# Side-chain swaps in a minibinder against a STAS/SEC14 domain

A proline stood out at this site, perched where a glycine-rich loop turned into a helix, with a second helix offering hydrophobic side chains nearby. The target was a STAS/SEC14 domain-containing protein from Psychrosphaera, or possibly one domain of it.

Target sequence: MKYDIHVKDAVIKLSMFGSFNLDIARAITKKIRVIIESLNNQPFYILVDLSTIEGGTPDGFEQGRQFNIWLDSQNLKAKAIICHSPLFRSISESRVRSSDIQLIKYFNNEADALRWFDELSLGNVN

Starting 65-residue minibinder: MKIKVKLTIKKPDKNGKEKIVVEADVEIPVEEIYSEKIIELFEELAKKKGIKASPKDIYVGPADN

Structure prediction before any mutation:
């Protein structure tokens, strides 16, 4: 298994394991797009668990970059990334345009990320 | 900014299982992860090692340590 996608309480959780290629990246982005479209413009959060990711192909990374541009037009309230790798953090941070639009924060574990989402939903947006 | 990455070329073996056939550590500008320049670098590495490789077989990951 190379990835898992789980939806609960308006949080889309993507977990990635090992390495990804273009086919895997296309499958992931297609599934997440379908989920987002099914929300009918209701707000949502994304949690990306990259804690066990080993790498990817350049065209797989490009697929993710293009998906992130599409995501800029969606009702995404915040994105949390669980990441231990300086490489994958640098990749995420190098997407300056998406960072200017999306509220993104990095965490060492899932519990801290979910706590942040709870803080955002309880009133900091108002 | 340049970061150290591990470039690997993976190809299926006779049983269809992915096998690493080339590895190298390189420093690259972080913005080149998405670019055709990284594909050209990978293809040059494969050629230097005598390996025929598709861009689909080329992986970028964290360098060891």
């Amino acid at each position: 298994m190379k990835y898992d996608i789980h939806v609960k309480d308006a949080v889309i959780k993507l977990s990635m394991f090992g390495s990804f290629n273009l086919d895997i990246a296309r499958a992931i982005t297609k599934k997440i797009r379908v989920i987002i479209e099914s929300l009918n413009n209701q707000p949502f959060y994304i949690l990306v668990d990259l804690s066990t990711i080993e790498g990817g192909t350049p065209d797989g990374f490009e697929q993710g970059r293009q998906f992130n541009i599409w995501l800029d037009s969606q009702n995404l309230k915040a994105k949390a990334i669980i990441c231990h790798s300086p490489l994958f953090r640098s990749i995420s941070e190098s997407r300056v345009r998406s960072s200017d639009i999306q509220l993104i924060k990095y965490f060492n574990n899932e519990a801290d990320a979910l706590r942040w989402f709870d803080e955002l939903s309880l009133g900091n947006v108002n | 900014m340049k970061i150290k990455v591990k470039l690997t070329i993976k190809k299926p073996d006779k049983n269809g299982k992915e096998k690493i056939v080339v590895e190298a550590d390189v420093e690259i500008p972080v913005e080149e992860i998405y670019s055709e320049k990284i594909i050209e670098l990978f293809e040059e590495l494969a050629k230097k090692k005598g390996i025929k490789a598709s861009p689909k077989d080329i992986y970028v990951g964290p360098a060891d340590n």

That proline, target Pro58, lay against binder Ile38, Ile39 and Val60. The binder's first strand covered target Leu87, while its first helix met target Phe61 and Ile91. All structures and effects on binding described here were computed, and none was measured.

## Y59N and V60R

The likely effect of Y59N with V60R was weaker predicted binding than the start. On the binder's third strand, Tyr59 had rested on target Ser19, Gly56 and Thr57, while Val60 hydrogen-bonded backbone to backbone with target Gly56. The mutant could not be placed reliably, perhaps because polar side chains packed poorly there.

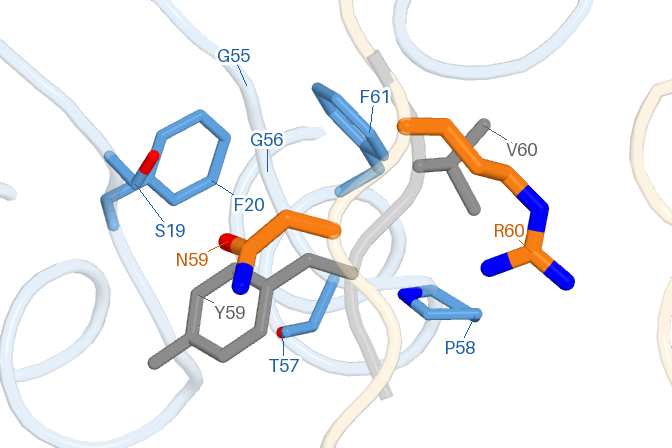
Y59N and V60R, with old side chains gray and new ones orange, beside target Ser19, Gly56 and Pro58 in blue. Throughout, dashed lines are the polar contacts of just the one model drawn; the discussion ignores those that don't recur across predictions.

## I33E, I39L and I58N

This mutant carried I33E, I39L and I58N; predicted binding was diminished. Binder Ile39 had leaned on target Pro58, which binder Ile58 only grazed, and no dependable arrangement remained. I suspected the charge replacing binder Ile33, against hydrophobic target Phe61 and Ile91, but that swap was never isolated.

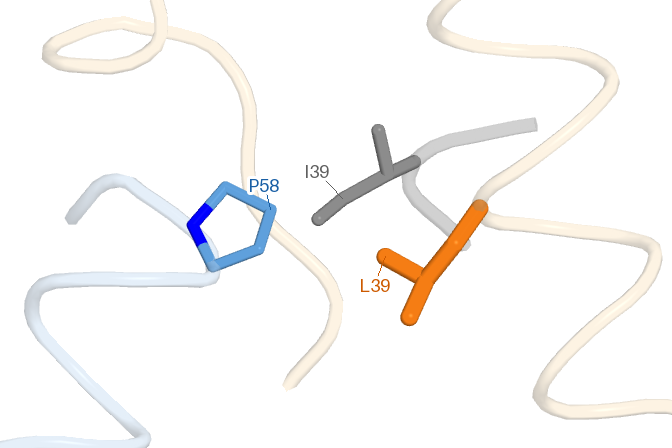
I39L beside target Pro58, with the mutant laid onto the earlier design's pose.

## I3V, Y59F and V60I

Taken together, I3V, Y59F and V60I appeared to favor binding in the prediction, and this became the running best. Binder Val3 still covered target Leu87, and binder Phe59 kept target Gly56 and Thr57 but left Ser19. Binder Ile60 retained the backbone hydrogen bond and now reached target Phe61, so its extra carbon plausibly contributed.

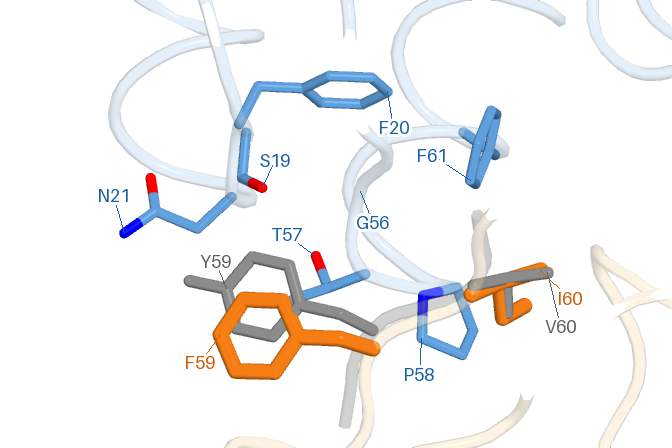
V60I and Y59F near target Gly56, Thr57, Pro58 and Phe61.

## V30S and I60T

The expected effect of V30S with I60T was much weaker binding. Val30, on the binder's first helix, had nestled against target Ser90, Ile91 and Ser94. Both swaps put hydroxyls where hydrocarbon had packed, which may explain why no convincing complex emerged.

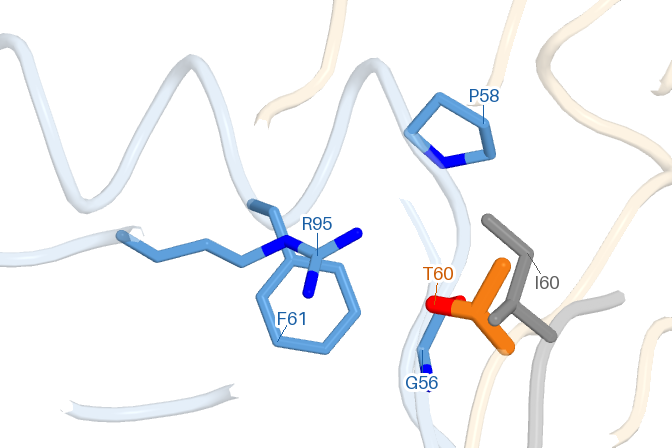
I60T near target Gly56, Pro58 and Phe61.

## I33L and P62Y

With I33L and P62Y, computed binding was greatly diminished. Binder Pro62, in a loop, had sat on target Leu87 and Phe88, and the mutant's placement was uncertain. Tyrosine may have been too bulky, or leucine's different branching may have fitted target Phe61 and Ile91 poorly.

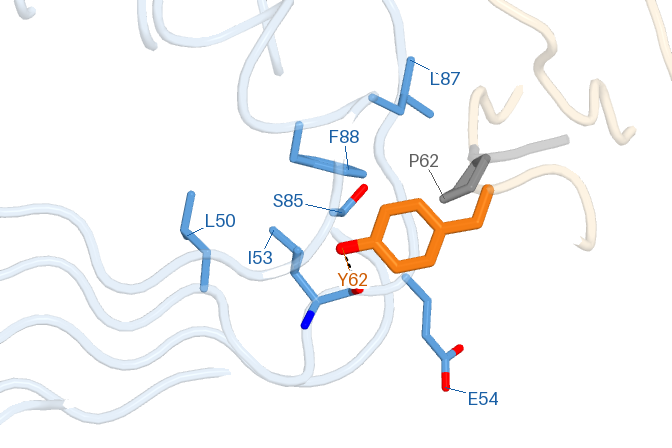
P62Y near target Glu54, Leu87 and Phe88.

## K2I, V5L and P55K

As a set, K2I, V5L and P55K appeared to disfavor modelled binding. Binder position 2 stayed off the interface, Leu5 met target Leu87 as valine had, and binder Lys55 brushed target Pro58. Binder Ile39 gained contact with that proline, while binder Tyr34 lost a hydrogen bond to target Ser94. These shifts offered no clear cause.

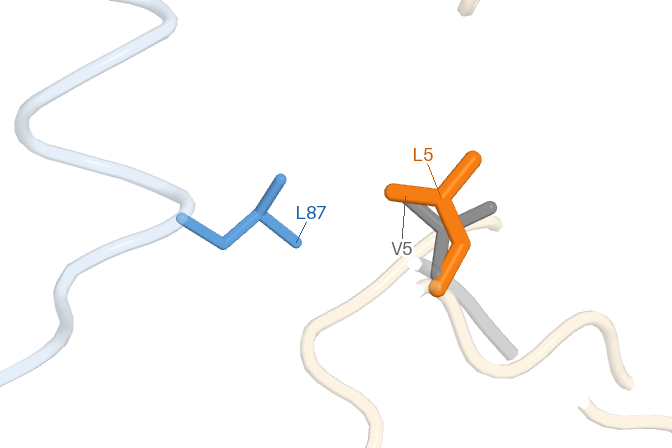
V5L beside target Leu87.

## V30Y and I60S

V30Y with I60S was predicted to weaken binding sharply. No trustworthy pose remained. Serine probably could not replace isoleucine's packing on target Pro58 and Phe61, and tyrosine may have crowded the target helix around Ile91.

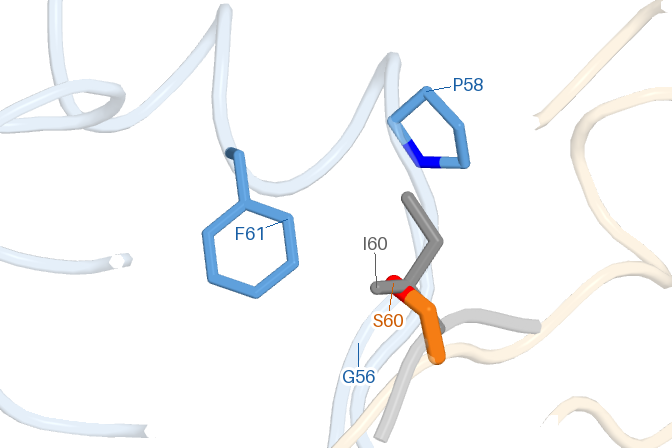
I60S near target Gly56, Pro58 and Phe61.

## Y34W and P62K

This mutant combined Y34W and P62K; predicted binding fell. Binder Tyr34 had lain across target Phe61, Glu62 and Arg65, hydrogen-bonding to Ser94 and Arg95. Tryptophan lacked its hydroxyl, and lysine brought charge toward target Leu87 and Phe88. Either could explain the unsettled docking.

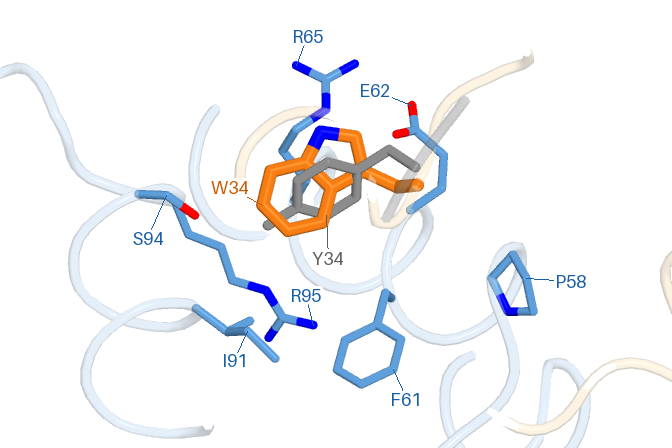
Y34W among target Phe61, Glu62, Arg65, Ser94 and Arg95.

## I33M and F59Y

Together, I33M and F59Y appeared to disfavor computed binding. The binder found no secure position. Since tyrosine had fitted against target Gly56 and Thr57 at the start, I leaned toward blaming the flexible methionine facing target Phe61 and Ile91.

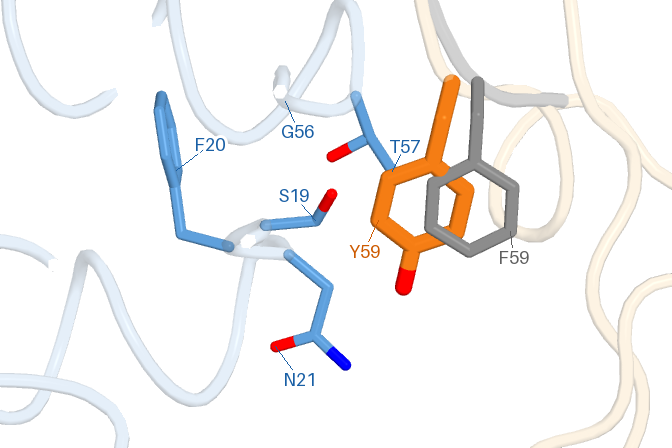
F59Y near target Ser19, Gly56 and Thr57.

## M1T, I33W and Y34N

The expected effect of M1T, I33W and Y34N was weaker binding. Binder Trp33 still met target Phe61 and Ile91, but binder Asn34 and Thr1 made no lasting contact, and Val30 left target Ile91. New contacts from binder Ser35 and Ile39 to target Pro58 apparently did not compensate.

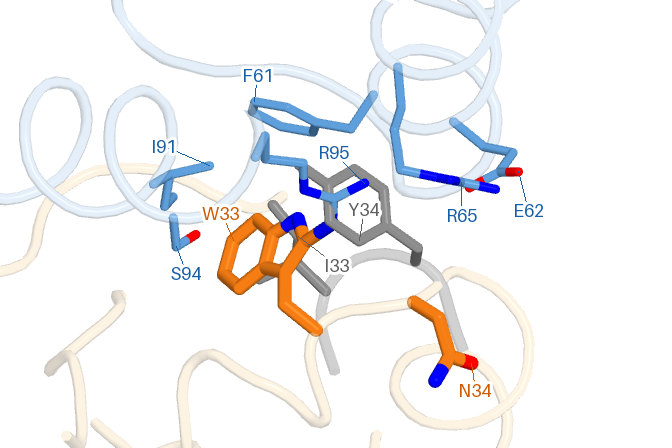
I33W and Y34N near target Phe61, Glu62, Arg65 and Ile91.

## K56Q and F59H

With K56Q and F59H, predicted binding was roughly preserved, and the running best stood. Binder His59 traded packing on target Gly56 and Thr57 for a hydrogen bond to Ser19, perhaps an even exchange. Binder Gln56 only skimmed target Thr57 and Asp59, and binder Tyr34 lost its bond to target Ser94.

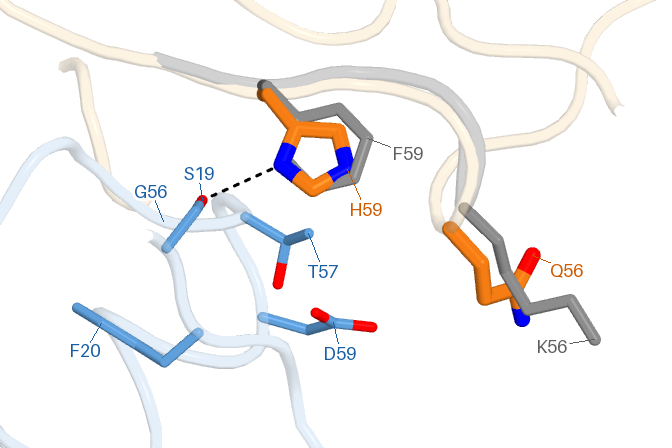
F59H and K56Q near target Ser19, Thr57 and Asp59.

## V3P and V30E

As a pair, V3P and V30E appeared to disfavor modelled binding strongly. No reliable complex formed. Proline may have distorted the binder strand over target Leu87, while glutamate would have pressed a charge against target Ile91.

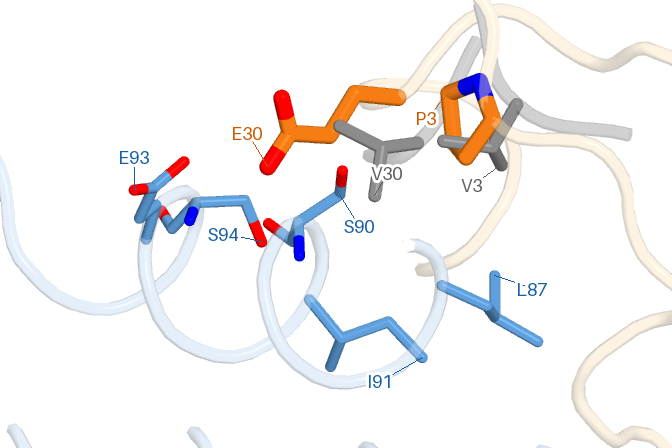
V30E and V3P near target Leu87, Ser90 and Ile91, with the mutant laid onto the earlier design's pose.

## V5L and T8A

The predicted effect of V5L with T8A was much stronger binding, giving a new running best. On the binder's first strand, Leu5 kept target Leu87 and position 8 stayed out of contact. Binder Phe59 shifted from target Thr57 to Gly55, and binder Val30 and Tyr34 released target Ser94. The contacts did not explain the gain, and V5L had earlier lost in different company.

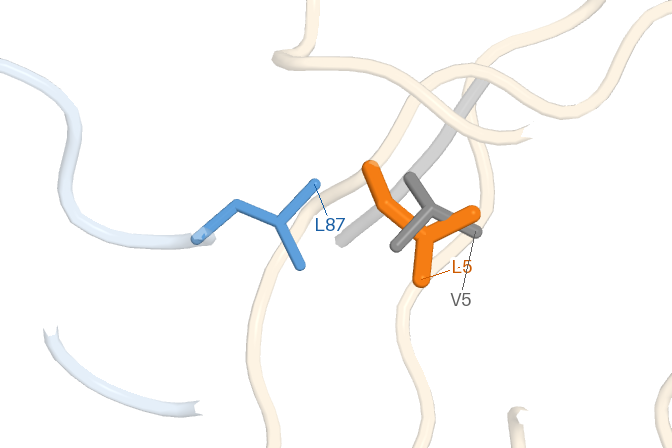
V5L against target Leu87.

## Y34M, F59N and I60H

This mutant carried Y34M, F59N and I60H; computed binding dropped steeply. The swaps removed aromatic rings from beside target Arg65 and Gly56 and set a polar ring where isoleucine had met target Pro58 and Phe61. The lost packing probably left the pose undefined.

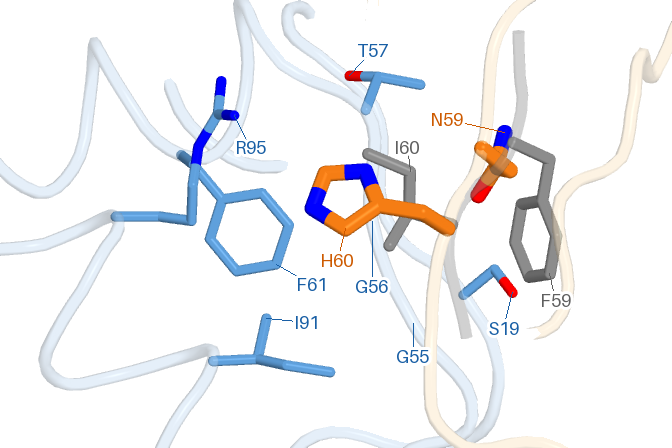
I60H and F59N near target Ser19, Gly56 and Phe61.

## M1N, K6R and I58M

Taken together, M1N, K6R and I58M appeared to favor predicted binding strongly, and all were carried forward. Binder positions 1 and 6 remained clear of the target, and binder Met58 only grazed target Pro58, where isoleucine had packed. Binder Ile38 and Ile39 settled onto that proline, and Phe59 returned from target Gly55 to Thr57, suggesting an indirect benefit.

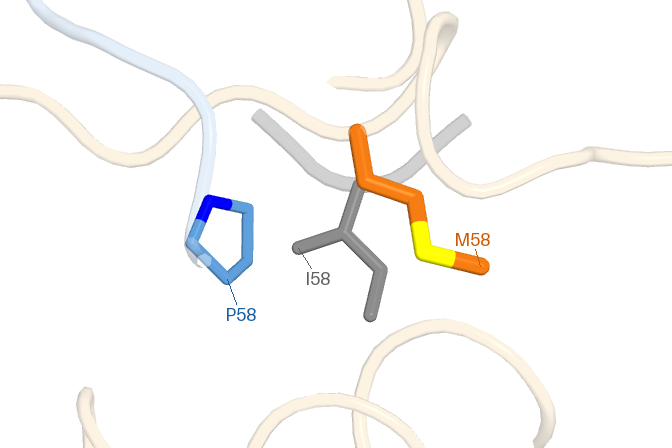
I58M beside target Pro58.

## K4W and I60W

The expected effect of K4W with I60W was far weaker binding. Binder Trp4, like the lysine, merely brushed target Leu87. Binder Trp60 kept the old contacts and reached target Ile91, but the pose moved, pulling binder Leu5, Val30 and Ile33 off target Leu87, Ser90 and Phe61, respectively. The large ring at 60 seemed to act as a wedge.

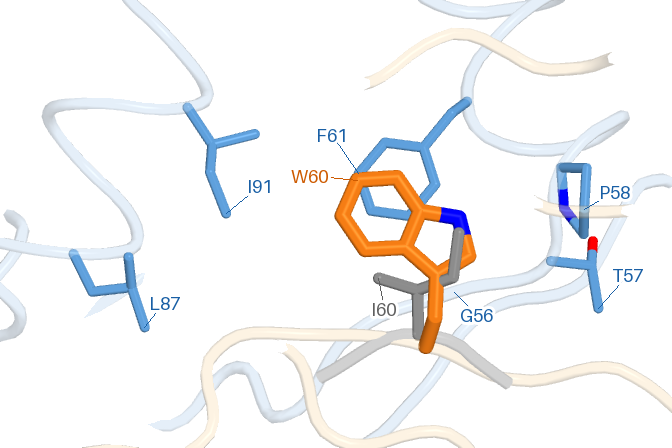
I60W among target Gly56, Pro58, Phe61 and Ile91.

## V22A and G61V

With V22A and G61V, predicted binding was enhanced, and both were kept. Position 22, on the binder's second strand, stayed off the interface, and binder Val61 skimmed target Glu54, Gly55 and Leu87 as glycine had. Binder Pro62 gained packing on target Leu87, possibly because valine stiffened the preceding backbone.

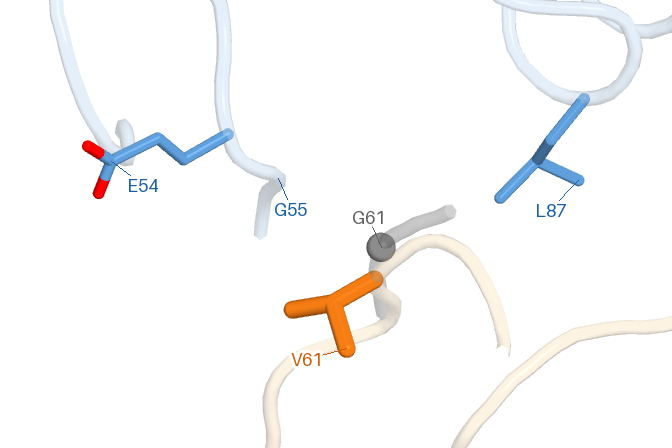
G61V near target Glu54, Gly55 and Leu87.

## The accumulated swaps

That last mutant was the overall best, predicted to bind far better than the start. It carried M1N, I3V, V5L, K6R, T8A, V22A, I58M, Y59F, V60I and G61V.

Final sequence: NKVKLRLAIKKPDKNGKEKIVAEADVEIPVEEIYSEKIIELFEELAKKKGIKASPKDMFIVPADN

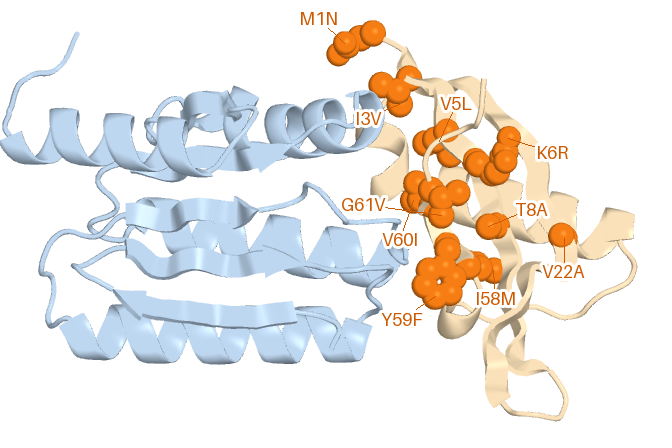
The final complex, with the target pale blue, the binder pale orange and side chains that differ from the start as orange spheres.

## What this target wanted

The predictions favored a binder strand hydrogen-bonded to target Gly56, with a medium-sized hydrophobic residue, isoleucine, at binder position 60 against target Pro58 and Phe61. Binder Ile38 and Ile39 also covered the proline. Binder Val3, Leu5 and Pro62 surrounded target Leu87, while binder Val30 and Ile33 met target Ile91. Binder Tyr34 supplied a ring and a hydrogen bond to target Arg95, and binder Lys10 bonded to target Ser19. Binder position 59 accepted several rings.

Mutants with polar or oversized residues at binder positions 30 or 60, or any replacement of Ile33, Tyr34 or Pro62, all fared worse, although each carried other swaps. The largest predicted gains came with that core intact and modest changes around it.